The target is a DUF3892 domain-containing protein from a Betaproteobacteria bacterium.

Target sequence: MRISCVNTQWVGGIEEISGVGGTERDGSPWTSPVGAVIAAIQDGRPYFVLTPVQALLVSVYVDAAGRKRLKAGFDEDDARLLRLARCA

Starting nanobody, numbered sequentially like the target: QVQLQESGGGLVQSGGSLRLSCAASRNISSFEGMGWYRQAPGNQRELVASITSSGTTDYVDSVKGRFTISRDIAENTVYLQMNSLNPEDTAVYYCKGVLRINRVDYDYWGKGTQVTVSS

Computed backbone of the complex, before any changes:
């Protein structure tokens, strides 16, 4: 499933991803809470983002506080995802 | 139970070459990706080069054409060939491995090896 946009929220002065979204093949928009996407990826459902040169799988990682979060490919954190357009 | 051990650092003159090695305590084909990072005093640690389990490589712009990441699966080792070194390359170089366990990625780091490039 292609992610092309993100929703964010501010937690303690830090912008965090709260959801992701994109467009289905029929042009219909979709969004999903970040927790639902994490669960779906852990169940084996593939999500990806496009760069100018390749598709990157979206992965689940654990941050320093022990929380599960999303990242693109083998990035250290969600910085690349945060650069996506906002869904709203 | 993941251990990464860097070697091959040292002092070299500008224009010289070094080859860094990162020996892993487990089969490197089991990592989703591996890479080299560096940290100079007063700076944040930065990605230098990475290689995925499929062999796809990536480099930071400042080292393209000078550095080459590679791996030897039989020796469980990832290498960084560093050519045309300059003083700006002076840093502690760290090896990183990414394991995927139950579809969650975990980063593992070596202790680092010092590279010093004199003018």
């Amino acid at each position: 499933m292609r992610i092309s946009c993100v929703n964010t929220q501010w937690v303690g002065g830090i912008e965090e991803i709260s959801g992701v979204g994109g467009t289905e093949r029929d042009g219909s928009p979709w969004t999903s809470p970040v927790g639902a996407v994490i669960a779906a990826i852990q169940d084996g459902r593939p999500y990806f983002v496009l760069t100018p040169v390749q598709a990157l799988l979206v992965s689940v990682y654990v941050d320093a506080a022990g929380r599960k979060r999303l990242k693109a490919g083998f990035d250290e954190d969600d910085a690349r995802l945060l650069r996506l357009a906002r869904c709203a | 139970q993941v251990q990464l051990q860097e070697s091959g650092g040292g002092l070299v003159q500008s224009g010289g070459s070094l080859r860094l090695s990162c020996a892993a305590s487990r089969n490197i084909s089991s990592f989703e990706g591996m890479g080299w990072y560096r940290q100079a005093p007063g700076n944040q640690r930065e990605l230098v080069a990475s290689i995925t389990s499929s062999g796809t490589t990536d480099y930071v712009d400042s080292v393209k054409g000078r550095f080459t990441i590679s791996r030897d699966i039989a020796e469980n080792t990832v290498y960084l060939q560093m050519n045309s070194l300059n003083p700006e390359d002076t840093a502690v170089y760290y090896c990183k491995g990414v394991l995927r366990i139950n579809r969650v990625d975990y980063d593992y780091w070596g202790k680092g090896t010092q590279v010093t490039v004199s003018s």

Every structure and binding outcome here is computed, and none has been measured.

## Variant 1

A colleague expects V98->D/D105->M to bind more poorly than the working design, for now the starting nanobody. Is that so?

Prediction: Yes, binding weakens.

Both positions lie in the binder's CDR3. V98 rests against target F74, while D105 pairs backbones with target V60, hydrogen-bonds to S59 and forms a salt bridge with K71. The variant has no reliable pose. Placing a charge against an aromatic ring and removing a salt bridge could each be responsible.

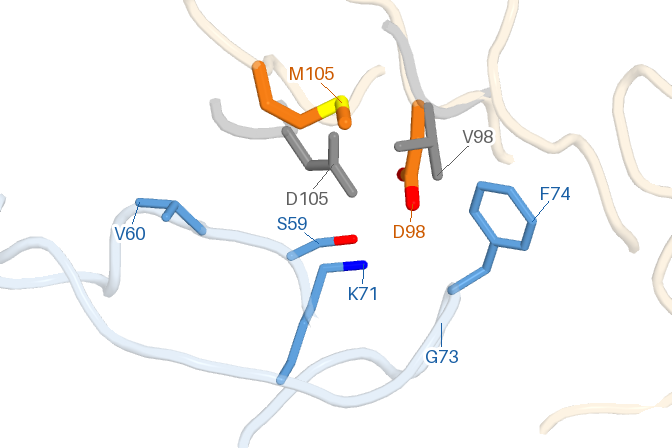
V98->D/D105->M overlaid on the earlier pose near target S59, V60, K71 and F74, with old side chains gray, new ones orange and target residues blue. Only one of the repeated predictions is pictured each time, with dashes for its possible hydrogen bonds; the text goes by what most predictions agree on, which may be fewer bonds.

## Variant 2

Is V98->A/D105->N likely to gain or lose affinity?

Prediction: Likely to lose it.

These edits are gentler, yet no dependable pose emerges. Alanine offers target F74 less surface, and asparagine keeps aspartate's shape without the charge that attracts target K71.

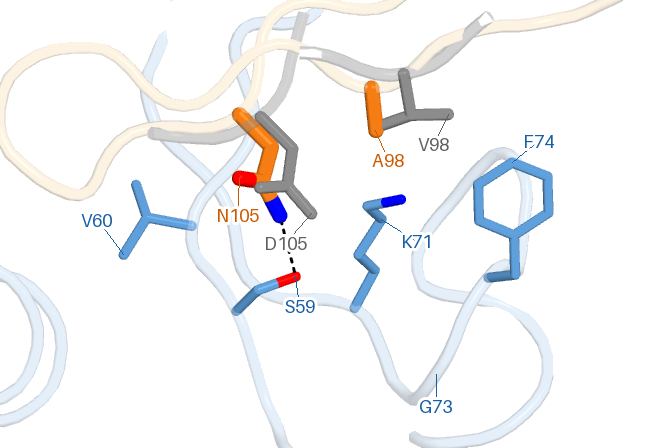
V98->A/D105->N near target S59, V60, K71 and F74.

## Variant 3

Would V98->F/D105->H be a stronger or a weaker candidate?

Prediction: Weaker, it seems.

Phenylalanine could in principle stack on target F74, but the binder finds no convincing placement. The ring may crowd the site, or histidine may be a poor partner for target K71.

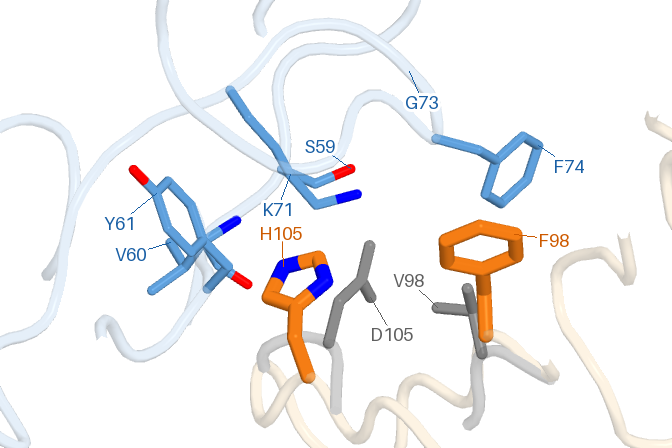
V98->F/D105->H overlaid on the earlier pose near target S59, K71 and F74.

## Variant 4

Is my colleague right to expect poorer binding from D105->K/Y106->F?

Prediction: Yes, your colleague is right.

Binder Y106 lies against target V62, and phenylalanine removes only its hydroxyl. Lysine at 105 puts a positive charge beside target K71, the likelier reason that the pose becomes uncertain.

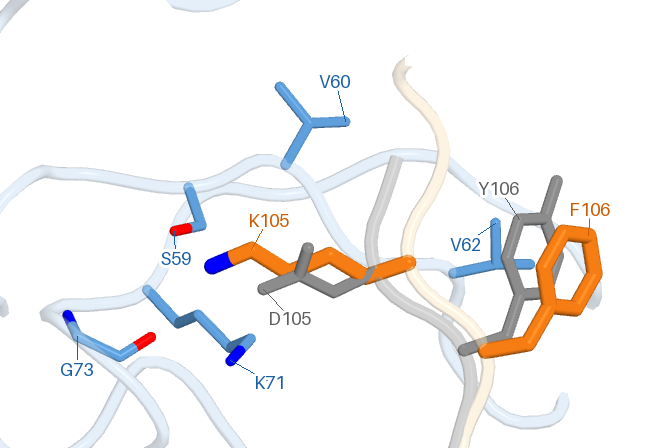
D105->K/Y106->F overlaid on the earlier pose near target V62 and K71.

## Variant 5

Assess whether R103->H/Y106->F is likely to gain or lose affinity.

Prediction: Likely neither; affinity probably holds.

Binder R103 hydrogen-bonds to the backbone of target Q42 and leans on Q42 and G44. Histidine keeps only the packing on Q42, and F106 loses steady contact with target V62. The lost contacts appear dispensable here, which points to D105->K as the trouble in variant 4. The working design stays unchanged.

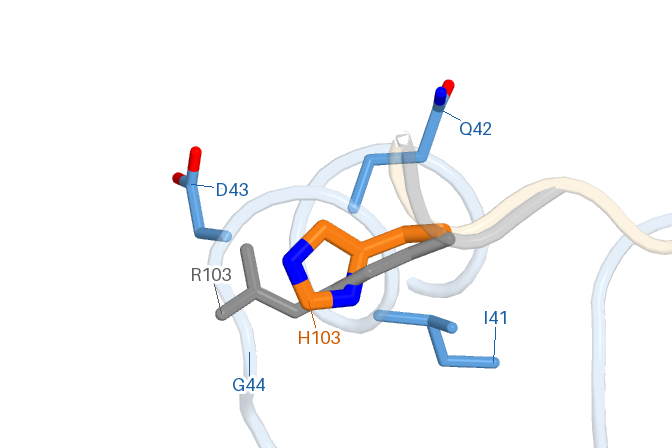
R103->H near target Q42, D43 and G44.

## Variant 6

Would D105->H/Y106->D make a stronger or a weaker binder?

Prediction: A weaker one, it seems.

No trustworthy pose results. Moving the binder's negative charge one position along apparently cannot replace the salt bridge to target K71, and it trades the ring beside hydrophobic target V62 for a carboxylate.

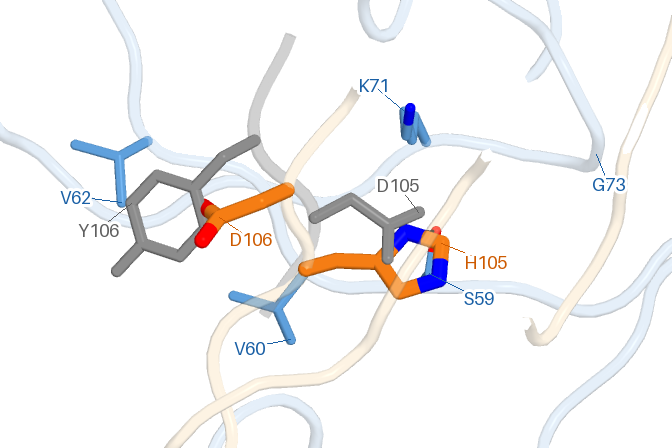
D105->H/Y106->D near target V60, V62 and K71.

## Variant 7

My colleague expects T52->S/D58->E to bind more poorly than the working design. Do you agree?

Prediction: No, it binds more strongly.

In the binder's CDR2, serine preserves threonine's packing on target F74. D58 had no steady partner, whereas glutamate, one carbon longer, forms a salt bridge with target R80. That reach plausibly explains the gain, though neither edit is tried alone. Both enter the working design.

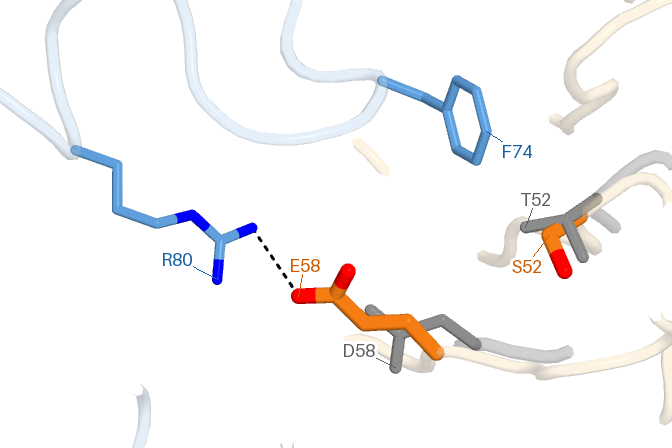
T52->S/D58->E near target F74 and R80.

## Variant 8

Is G33->P/R103->I likely to gain or lose affinity?

Prediction: Likely to lose a great deal.

Binder G33, in CDR1, only grazes target F74, while R103 now hydrogen-bonds to the backbones of target Q42 and D43. The variant cannot be placed reliably. Isoleucine's side chain cannot make those bonds, and proline may distort a backbone suited to glycine.

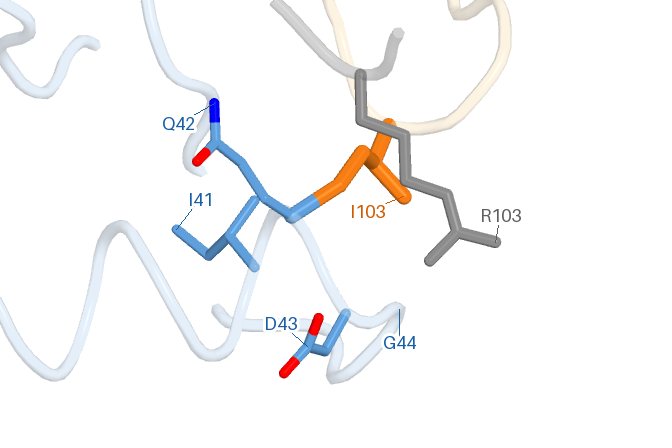
R103->I near target Q42, D43 and G44.

## Variant 9

Would R103->L/V104->S be a stronger or a weaker candidate?

Prediction: Much weaker, it seems.

Binder V104 nestles against V60 and Y61 on a target strand. Serine is smaller and polar, probably a poor match for that surface, while leucine gives up R103's hydrogen bonds. The pose is left unresolved.

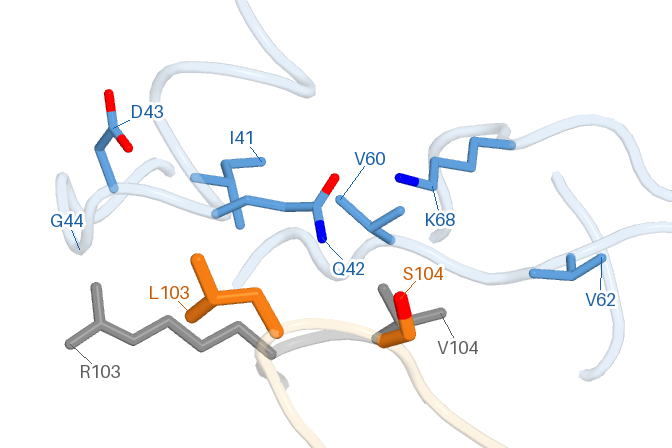
R103->L/V104->S overlaid on the earlier pose near target Q42, D43 and V60.

## Variant 10

Is it true, as my colleague predicts, that V98->L/V104->Q binds more poorly?

Prediction: Yes, far more poorly.

Again no credible pose appears. Leucine stays hydrophobic but changes the shape facing target F74, and glutamine brings a long polar group to target V60 and Y61. Compact valines may fit both sites better.

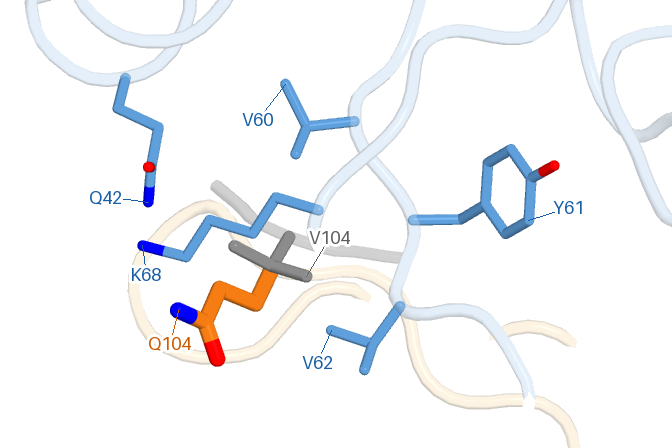
V104->Q overlaid on the earlier pose near target Q42, V60 and Y61.

## Variant 11

Assess whether T56->I/D107->N is likely to gain or lose affinity.

Prediction: Likely to gain substantially.

Binder D107 sat at the edge of target E76, on an acidic loop. Asparagine removes the charge and hydrogen-bonds to target D77, so relief of repulsion is a reasonable inference. In CDR2, T56 only brushed target Q54 and I56 has no steady contact, so its share is unclear.

Elsewhere, binder L47 gains packing on target E76, S50 a hydrogen bond to D75, and V104 packing on Q42. Binder K96 and N102 lose hydrogen bonds to target F74 and Q42, respectively. Both edits join the working design.

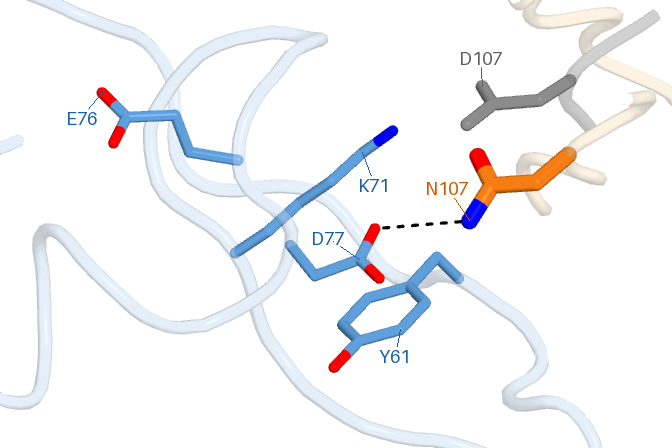
D107->N near target K71, E76 and D77.

## Variant 12

Would S52->A/D105->L be a stronger or a weaker candidate?

Prediction: Weaker, it seems.

Binder A52 still touches target F74. L105 keeps the backbone pairing, which now involves target V60 and V62, and packs on S59, Y61 and K71. However, the salt bridge disappears, and binder K96 now lies close to the like-charged target K71. Lost charge balance may outweigh a hydrogen bond gained between binder R100 and target S59.

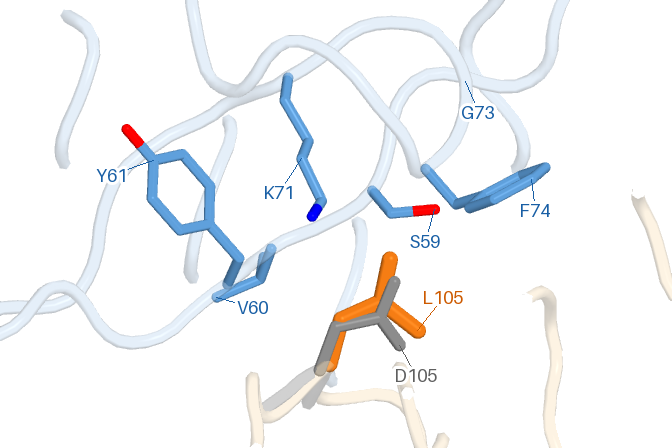
D105->L near target S59, V60, Y61 and K71.

## Variant 13

My colleague expects N102->T/Y106->L to bind more poorly. What is your opinion?

Prediction: Your colleague is right, by a wide margin.

Binder N102 scarcely meets target Q42, and Y106 covers target V62. The variant has no settled pose. Since phenylalanine was tolerated at 106, the ring may matter, although threonine could also disturb the CDR3 loop.

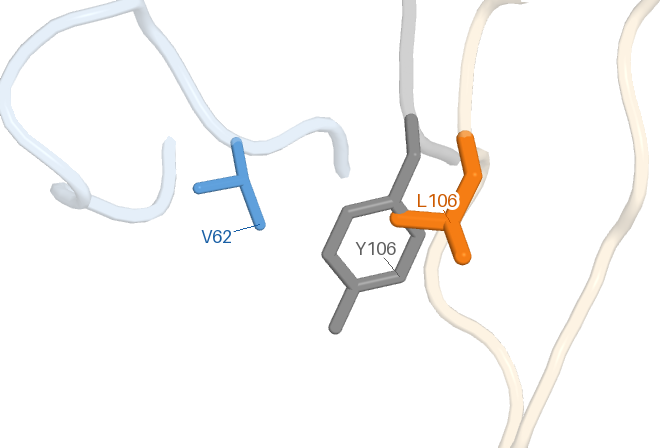
Y106->L near target V62.

## Variant 14

Is G33->S/V104->T likely to gain or lose affinity?

Prediction: Likely to lose it heavily.

Threonine resembles binder V104 in shape but brings a hydroxyl to its contact with target Q42 and V60. Serine adds a side chain where binder G33 skims target F74. Either small change might explain why no firm pose is found.

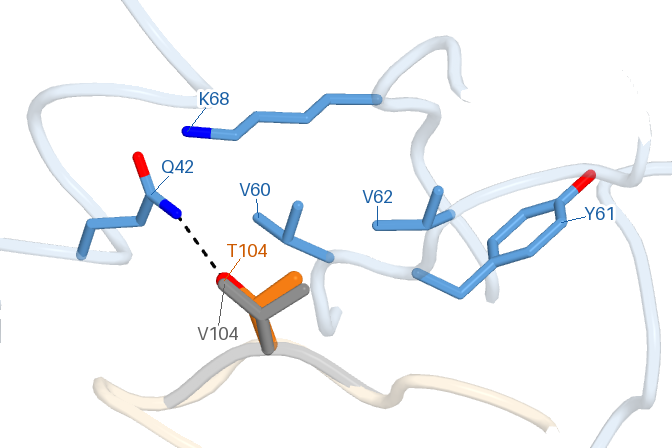
V104->T near target Q42, V60 and Y61.

## Variant 15

Would S53->K/N102->Y be a stronger or a weaker candidate?

Prediction: Stronger, it seems.

Binder position 53, in CDR2, has no steady target contact before or after, and Y102 gives up asparagine's marginal touch on target Q42. The salt bridge from binder E58 to target R80, which had lapsed, returns, while binder R103 leaves target G44. The edited residues' own contacts do not explain the gain. Both edits are carried into the working design.

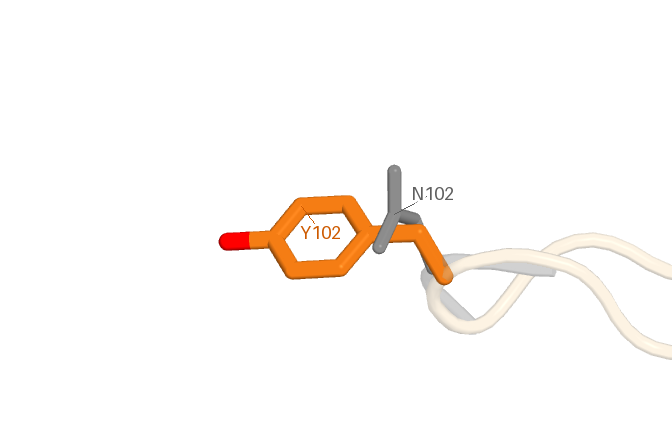
N102->Y, with no target residue close enough to be drawn.

## Variant 16

Is my colleague right to expect G33->D/Y106->L to bind more poorly?

Prediction: Yes, much more poorly.

Aspartate puts bulk and charge beside target F74, and leucine again replaces the binder's ring at target V62. The pose becomes unreliable, as in variant 13, which adds to the suspicion about leucine without isolating it.

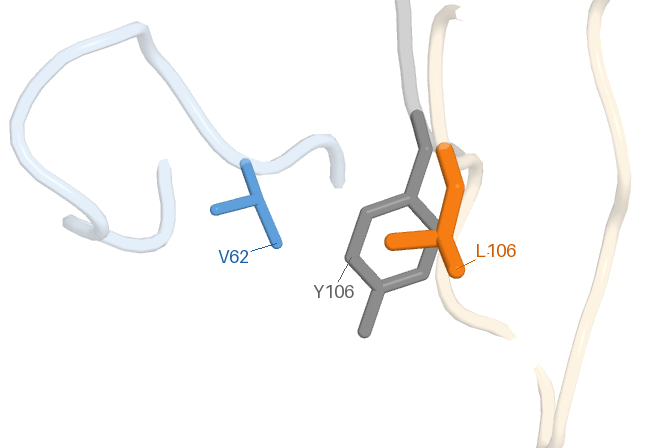
Y106->L near target V62.

## Variant 17

Assess whether D105->E/N107->G is likely to gain or lose affinity.

Prediction: Likely to lose it.

Binder E105 keeps the backbone pairing and the salt bridge to target K71, and adds a hydrogen bond to S59. G107 exchanges asparagine's bond to target D77 for a backbone bond to E76. Binder framework residues Y37 and L47 shift from target E76 toward F74, which binder S52 no longer touches. Keeping the charge at 105 is apparently insufficient here; the longer side chain or the missing amide may unsettle the fit.

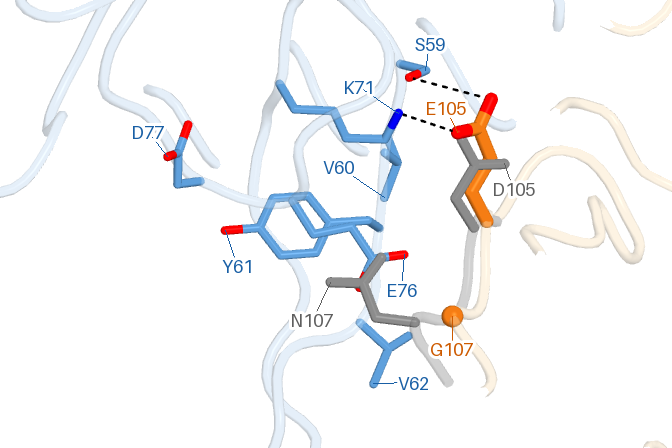
D105->E/N107->G near target S59, K71, E76 and D77.

## Variant 18

Would G33->D/R103->N be a stronger or a weaker candidate?

Prediction: Far weaker, it seems.

Binder N103 keeps the packing on target Q42 and adds a hydrogen bond to its backbone. D33 and its neighbor E32 now press on target F74, and binder K96 and R100 gain hydrogen bonds. Meanwhile, binder S50 loses target F74, and Y37 and L47 lose E76. Acidic groups against the ring may push the binder out of its favored position.

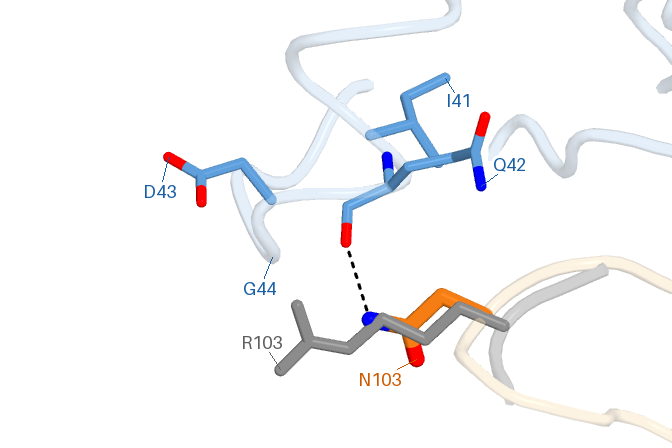
R103->N near target Q42, D43 and G44.

## What this target wants

The best design overall is variant 15, predicted to bind far better than the start. It carries T52->S/S53->K/T56->I/D58->E/N102->Y/D107->N, and its interface is modelled with confidence.

Final sequence: QVQLQESGGGLVQSGGSLRLSCAASRNISSFEGMGWYRQAPGNQRELVASISKSGITEYVDSVKGRFTISRDIAENTVYLQMNSLNPEDTAVYYCKGVLRIYRVDYNYWGKGTQVTVSS

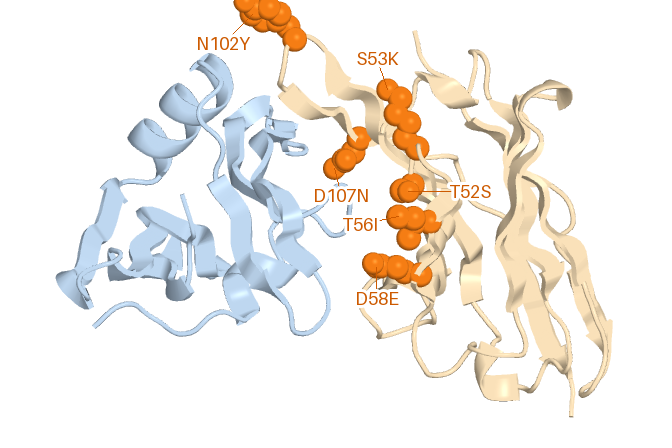
The final complex, with the target pale blue, the binder pale orange and side chains that differ from the start as orange spheres.

Because edits came in pairs, each preference is an inference. The predictions favor a CDR3 that pairs its backbone with target V60 and V62, with aspartate at binder 105 meeting target K71. Beside it, they favor valine at 104 against target Q42, V60 and Y61, and an aromatic ring at 106 near V62. Binder 103 rests on target Q42 and appears to accept arginine or histidine.

Around target F74, the predictions favor small side chains: valine at binder 98, serines at 50 and 52, and glycine at 33. The target's acidic loop, D75 to D77, suits neutral asparagine at binder 107, salt bridges from K96, and contacts from framework Y37 and L47. Glutamate at binder 58 reaches target R80. K53, I56 and Y102 accompany predicted gains without steady contacts of their own.

The predictions argue against replacing binder G33, V98 or D105, against polar residues at 104, against losing the ring at 106, and against a negative charge at 107 facing the acidic loop.